Side-chain replacements in a minibinder against an HTH arsR-type domain-containing protein

Target, the HTH arsR-type domain-containing protein: MNDQIIRVTRALNHPIRIQILYYLNDNQKSSVNNLVKQFDVSQPAISRHLRILEEAKLVKSEQVKQERYYSLEDKHVIKILDVLRRHVNEDF

Starting minibinder, 85 residues: SYKEQLESKLDRAKDIKEDVSNAETEAEMKKVYYDIQNLNYELMGIDSKTKGLGDPDLESLIDEAEDVLDDAIVELFLKAVALSQ

A model of the two together, with the target as the first chain:
């Protein structure tokens, strides 16, 4: 099994990580502080989730002055999630 | 206390990981998948309630439980792949 596929499998396990991916898809990029506000979880938890997503190459970060901004690496993960959501709704 | 709740949830996460190892049928694998997701939601709820405390022991317990569940989903995925061959 490809190590990157395993990292993606881990990354998609947590509902907050999925919600972050959709949020970034809708808003293009976001700072850590904004994500903390949006998801009502601690800053260390958000930072850990972003690290896991970045290691899976699902998000990327950019330092702009004193703030770190995250965005989707590309939209492939959104297409995968959309297919899975459509499948679950059709036959479960 | 939250610490006792999180210690119990960490124990539950370890039990779920063992259940993955023992799952043999599609129904058992489906159940374990939902057990993983339900516990992730429970941990998220406690994190929300405790984020203002800044307690590193609580944060560590949440992180550890979530890591166990991430390991469990990987094992479940690999088992599902193996059974499909």
């Amino acid at each position: 099994m490809n190590d990157q596929i395993i990292r993606v499998t881990r990354a998609l396990n947590h509902p907050i990580r999925i919600q972050i991916l959709y949020y970034l898809n809708d808003n293009q990029k976001s700072s850590v502080n904004n994500l903390v506000k949006q998801f009502d979880v601690s800053q260390p938890a958000i930072s850990r989730h972003l690290r896991i997503l970045e290691e899976a190459k699902l998000v990327k970060s950019e330092q702009v002055k004193q703030e770190r901004y995250y965005s989707l690496e590309d939209k492939h993960v959104i297409k995968i999630l959309d297919v899975l959501r459509r499948h679950v709704n059709e036959d479960f | 206390s939250y610490k006792e709740q999180l210690e119990s949830k960490l124990d539950r996460a370890k039990d779920i990981k063992e259940d993955v190892s023992n799952a043999e049928t599609e129904a058992e694998m489906k159940k374990v998948y939902y057990d993983i997701q339900n516990l992730n939601y429970e941990l998220m709820g406690i994190d929300s309630k405790t984020k203002g405390l800044g307690d590193p022991d609580l944060e560590s317990l949440i992180d550890e439980a979530e890591d166990v569940l991430d390991d469990a989903i990987v094992e479940l995925f690999l088992k599902a792949v193996a059974l499909s061959q």

The binder met the site with two helices. Helix 2 lay across target Asn13 to Ile16 and the loop from Asp40 to Ser42. Helix 3 presented acidic side chains to target Arg10, Arg17 and Arg48, and nonpolar ones to target Met1, Ile6 and Thr9. All structures and binding outcomes were computed rather than measured. Each step modified the parent sequence, the best design up to that point.

Step 1. The Ile73Phe variant was predicted to gain substantial affinity and became the parent sequence. On helix 3, isoleucine had touched only target Asn13, whereas phenylalanine also reached Thr9. Binder Asp70 gained a salt bridge to target Arg10, although some contacts elsewhere were lost. The broad ring probably covered this part of the target helix more fully.

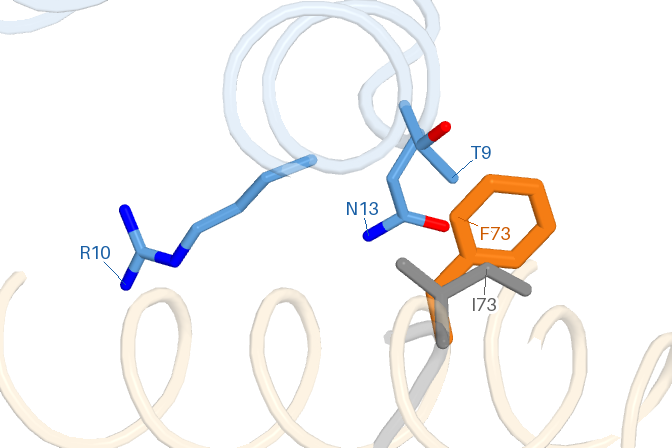
Ile73Phe beside target Thr9, Arg10 and Asn13, with the old side chain gray, the new one orange and target residues blue. Here and below, any dashes link polar atoms that lie close in one sampled model; only those that persist from model to model count as bonds in the text.

Step 2. Modelled binding of the Lys51Phe variant was weaker than that of the parent sequence. The ring, on helix 2, rested against target Val41 and Ser42 but could not reproduce lysine's salt bridge to Asp40. Nonpolar contact apparently did not compensate for the lost charge pair.

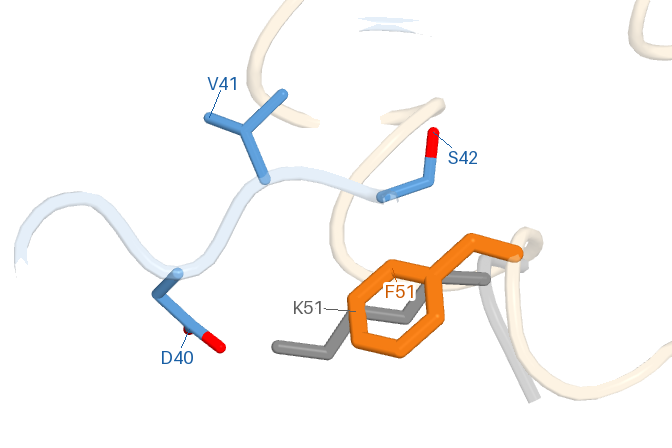
Lys51Phe beside target Asp40, Val41 and Ser42.

Step 3. The Leu78Lys variant performed on par with the parent sequence in prediction and was not retained. Leucine, late in helix 3, had touched target Met1 and Ile6, and lysine kept only Ile6. The contact with Met1 from this position seemed dispensable.

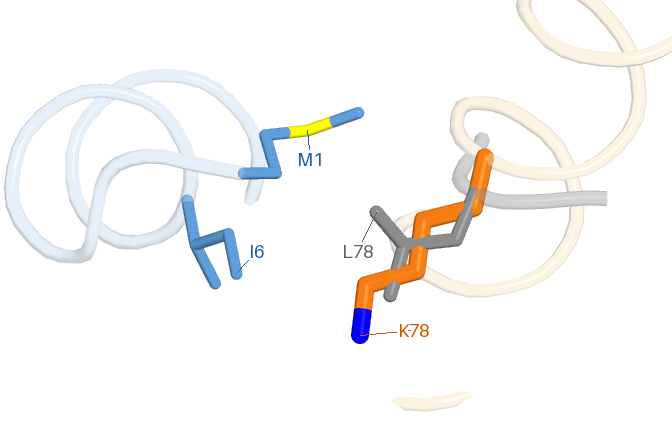
Leu78Lys beside target Met1 and Ile6.

Step 4. Together, Ser48Lys, Glu59Leu, Leu69Asn and Phe77Asn gave a predicted affinity loss. Lys48 exchanged a hydrogen bond with target Asp40 for a salt bridge. Leu59 and Asn77 still met target Pro44 and Thr9, respectively, and position 69 still only grazed Asn13. Binder Leu78 lost contact with target Ile6. No single replacement could be blamed.

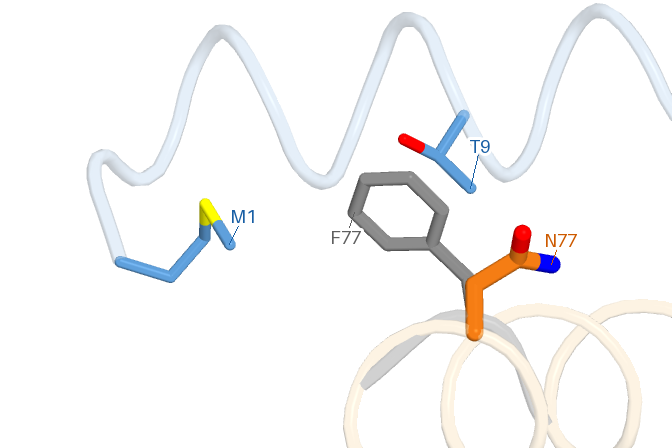
Phe77Asn beside target Met1 and Thr9.

Step 5. The Phe77Gln variant was expected to lose affinity. Glutamine preserved the contact from helix 3 to target Thr9, but binder Leu78 again parted from target Ile6. A polar amide may have supported this largely nonpolar patch less well than the ring, consistent with step 4.

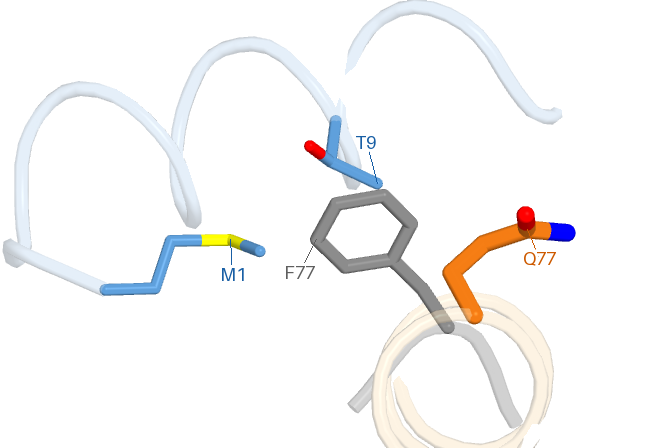
Phe77Gln beside target Met1 and Thr9.

Step 6. Computed binding of the Phe73Lys variant was far weaker than that of the parent sequence. Phenylalanine had covered target Thr9 and Asn13, but the variant could not be placed reliably, so its contacts were unknown. A flexible, positive side chain was plausibly a poor substitute for a ring near target Arg10.

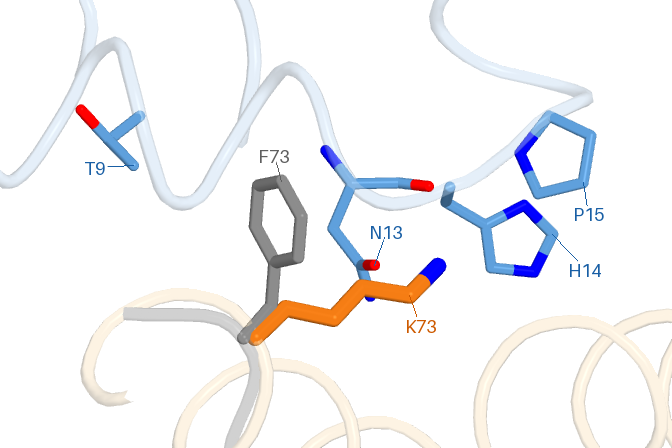
Phe73Lys, laid onto the parent pose, with target Thr9, Asn13, His14 and Pro15.

Step 7. The variant combining Asp47Met, Ser48Asn, Lys51Tyr and Phe73Tyr was predicted to perform worse than the parent sequence. Helix 2 gave up its hydrogen bonds to target Ser42 and Asp40 and its salt bridge to Asp40, while Met47 and Tyr51 leaned on target Val41. Tyr73 kept the partners of phenylalanine. The lost polar bonds were a likely cause, although no replacement was isolated.

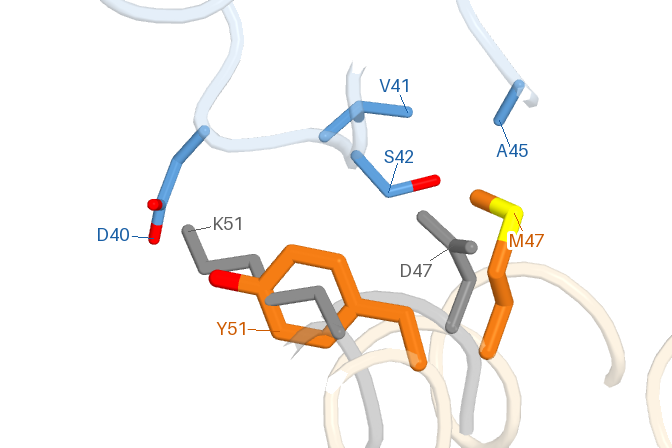
Lys51Tyr and Asp47Met beside target Asp40, Val41, Ser42 and Ala45.

Step 8. Lys51Ser produced a predicted affinity loss. Serine still touched target Ser42 but, being short and neutral, formed no salt bridge to Asp40. Since both a large and a small neutral residue had now fared worse here, charge seemed to matter more than bulk.

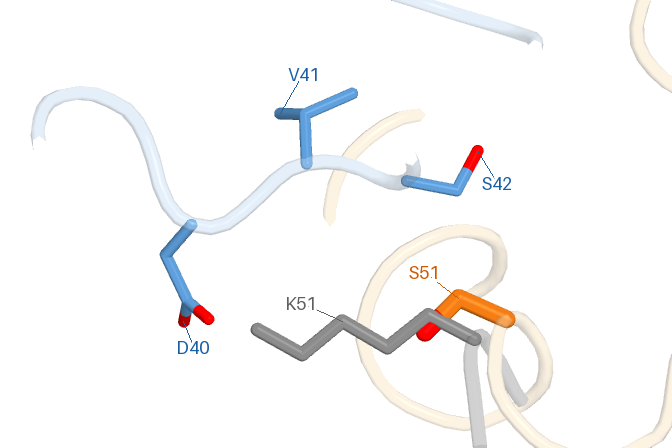
Lys51Ser beside target Asp40, Val41 and Ser42.

Step 9. The Asp70Gln variant was predicted to lose a great deal of affinity. Aspartate, midway along helix 3, had formed salt bridges to target Arg10 and Arg17 and a hydrogen bond to Asn13. Glutamine touched and hydrogen-bonded to Arg10 alone, and the pose shifted, bringing binder Lys30 and Tyr33 against target Val88. The carboxylate appeared to anchor the original orientation.

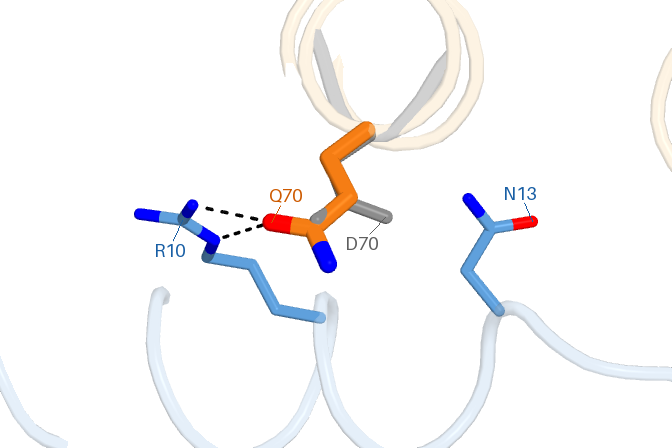
Asp70Gln, with the old binder laid onto the new pose, beside target Arg10 and Asn13.

Step 10. Modelled binding of the Lys51Arg variant was comparable to that of the parent sequence, which was kept. Arginine preserved both the salt bridge to target Asp40 and the contact with Ser42, supporting the inference that a long, positive side chain suited this position.

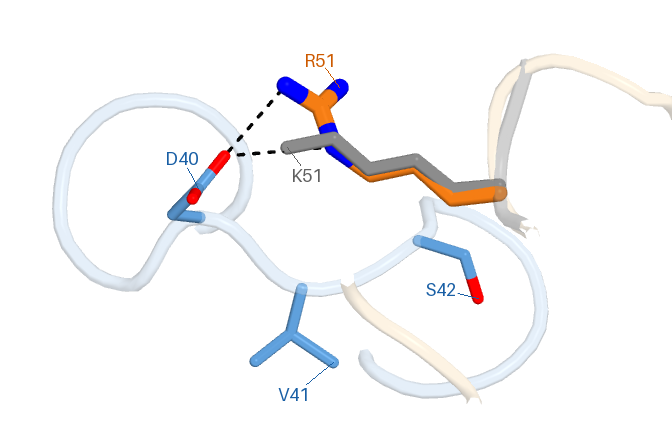
Lys51Arg beside target Asp40, Val41 and Ser42.

Step 11. The variant carrying Glu66Ser, Asp70Ala, Asp71Ile and Phe73Tyr performed far worse than the parent sequence in prediction. No dependable pose emerged. The replacements removed helix 3 carboxylates that had paired with target Arg10, Arg17 and Arg48, as well as a hydrogen bond to His14. Step 9 suggested that losing Asp70 contributed, but the individual effects could not be separated.

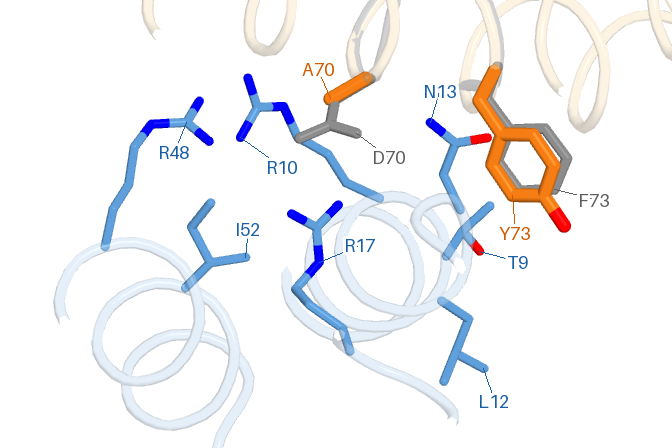
Asp70Ala and Phe73Tyr, laid onto the parent pose, with target residues including Thr9, Arg10, Asn13 and Arg17.

Step 12. Asp63Phe gave a large predicted affinity gain and entered the parent sequence. Aspartate, early in helix 3, had formed a salt bridge to target Arg48. Phenylalanine gave this up but stayed against Arg48, kept the backbone hydrogen bond to it, and also reached target Pro44 and Ala45. Burying that nonpolar surface probably outweighed the charge pair.

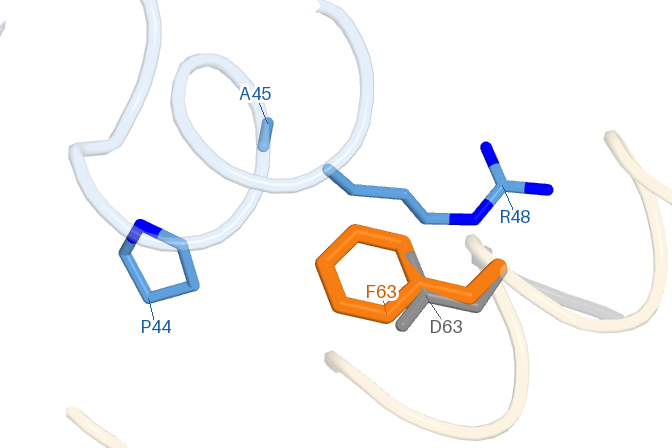
Asp63Phe beside target Pro44, Ala45 and Arg48.

Step 13. The variant with Gln5Met, Glu26Leu, Val32Ala and Val68Ile was expected to keep roughly the affinity of the parent sequence and was not carried forward. These positions, spread over all three helices, made no persistent target contact before or after replacement, which probably explained the parity.

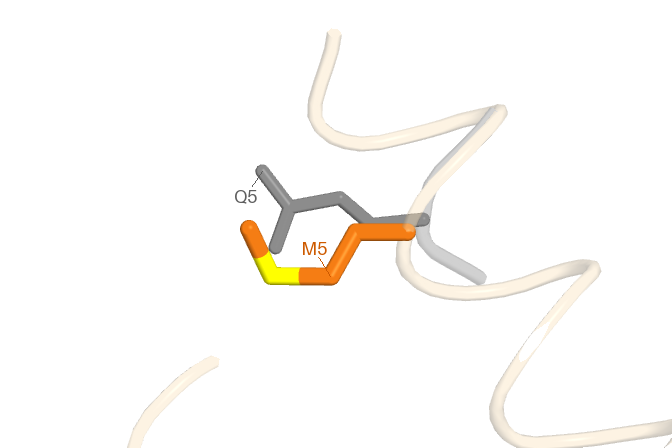
Gln5Met, with no target residue close enough to be drawn.

Step 14. With Ser8Gly, Val32Ala, Met44Val and Glu59Thr, computed binding was stronger, and this variant became the parent sequence. Positions 8 and 32 made no lasting target contact. On helix 2, Val44 kept target Ile16 but lost methionine's reach to His14 and Pro15, while Thr59 on helix 3 drew back to the edge of target Pro44. Binder Ser48 gained a hydrogen bond to the backbone of target Asp40, and binder Lys51 settled against target Asp40 and Val41. A closer fit at this loop may have helped, but no one replacement could be credited.

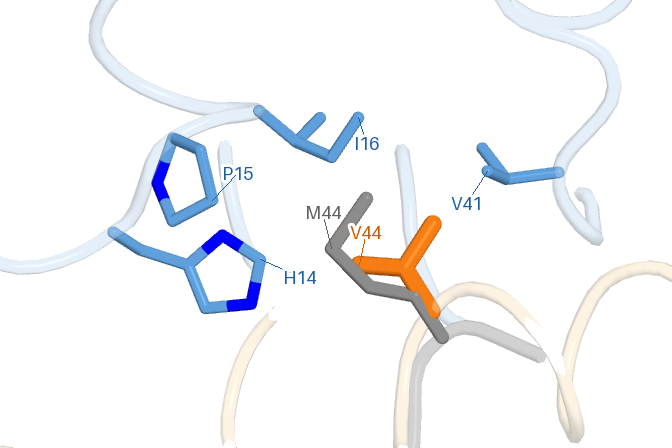
Met44Val beside target His14, Pro15, Ile16 and Val41.

Step 15. The Phe63Val variant was predicted to perform far worse than the parent sequence. Valine touched target Arg48 but, like the original aspartate, missed Pro44 and Ala45. Nonpolar character was apparently insufficient without the reach of the ring.

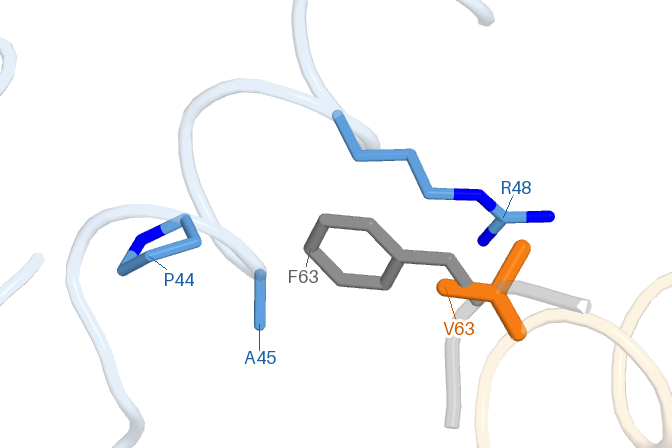
Phe63Val beside target Pro44, Ala45 and Arg48.

Step 16. Asn40His led to a predicted affinity loss. Histidine, on helix 2, retained contact with target His14 and Pro15 and added hydrogen bonds to Asn13. However, binder Glu66 no longer rested against target His14, and binder Asp70 lost its salt bridge to target Arg10. The larger side chain may have disturbed neighbouring interactions worth more than those it added.

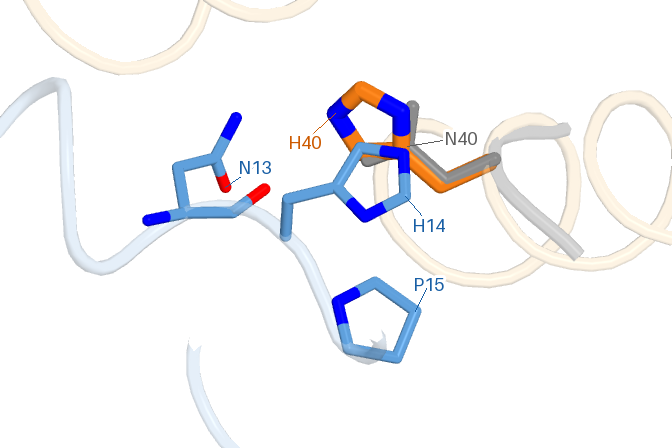
Asn40His beside target Asn13, His14 and Pro15.

The best design came from step 14 and was predicted to bind far better than the starting minibinder. It carried Ser8Gly, Val32Ala, Met44Val, Glu59Thr, Asp63Phe and Ile73Phe.

Final sequence: SYKEQLEGKLDRAKDIKEDVSNAETEAEMKKAYYDIQNLNYELVGIDSKTKGLGDPDLTSLIFEAEDVLDDAFVELFLKAVALSQ

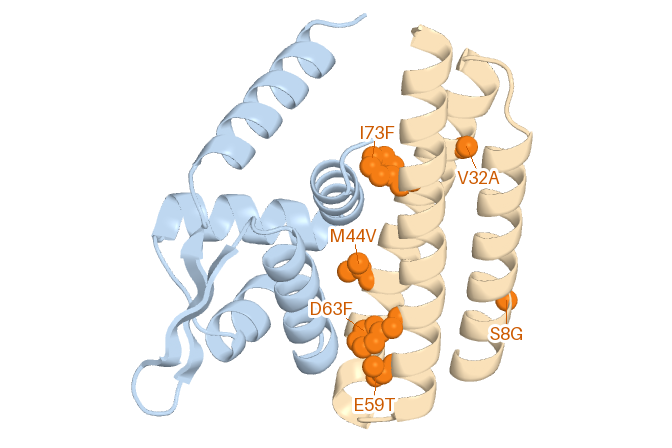
The final complex, with the target pale blue, the binder pale orange and side chains that differ from the start as orange spheres.

Overall, the predictions favored a helix 3 with an acidic centre flanked by aromatic rings. Binder Phe63 covered target Pro44, Ala45 and Arg48, while Phe73 covered target Thr9 and Asn13, and Phe77 was preferred to a polar residue near target Met1 and Thr9. In the centre, binder Glu66, Asp67, Asp70 and Asp71 paired with the target arginines, the evidence being clearest for Asp70. On helix 2, the predictions favored lysine or arginine at position 51 opposite target Asp40, with Asp47 and Ser48 hydrogen-bonding to the same loop. They disfavored neutralizing position 51 or 70, a short side chain at 63, lysine at 73 and histidine at 40.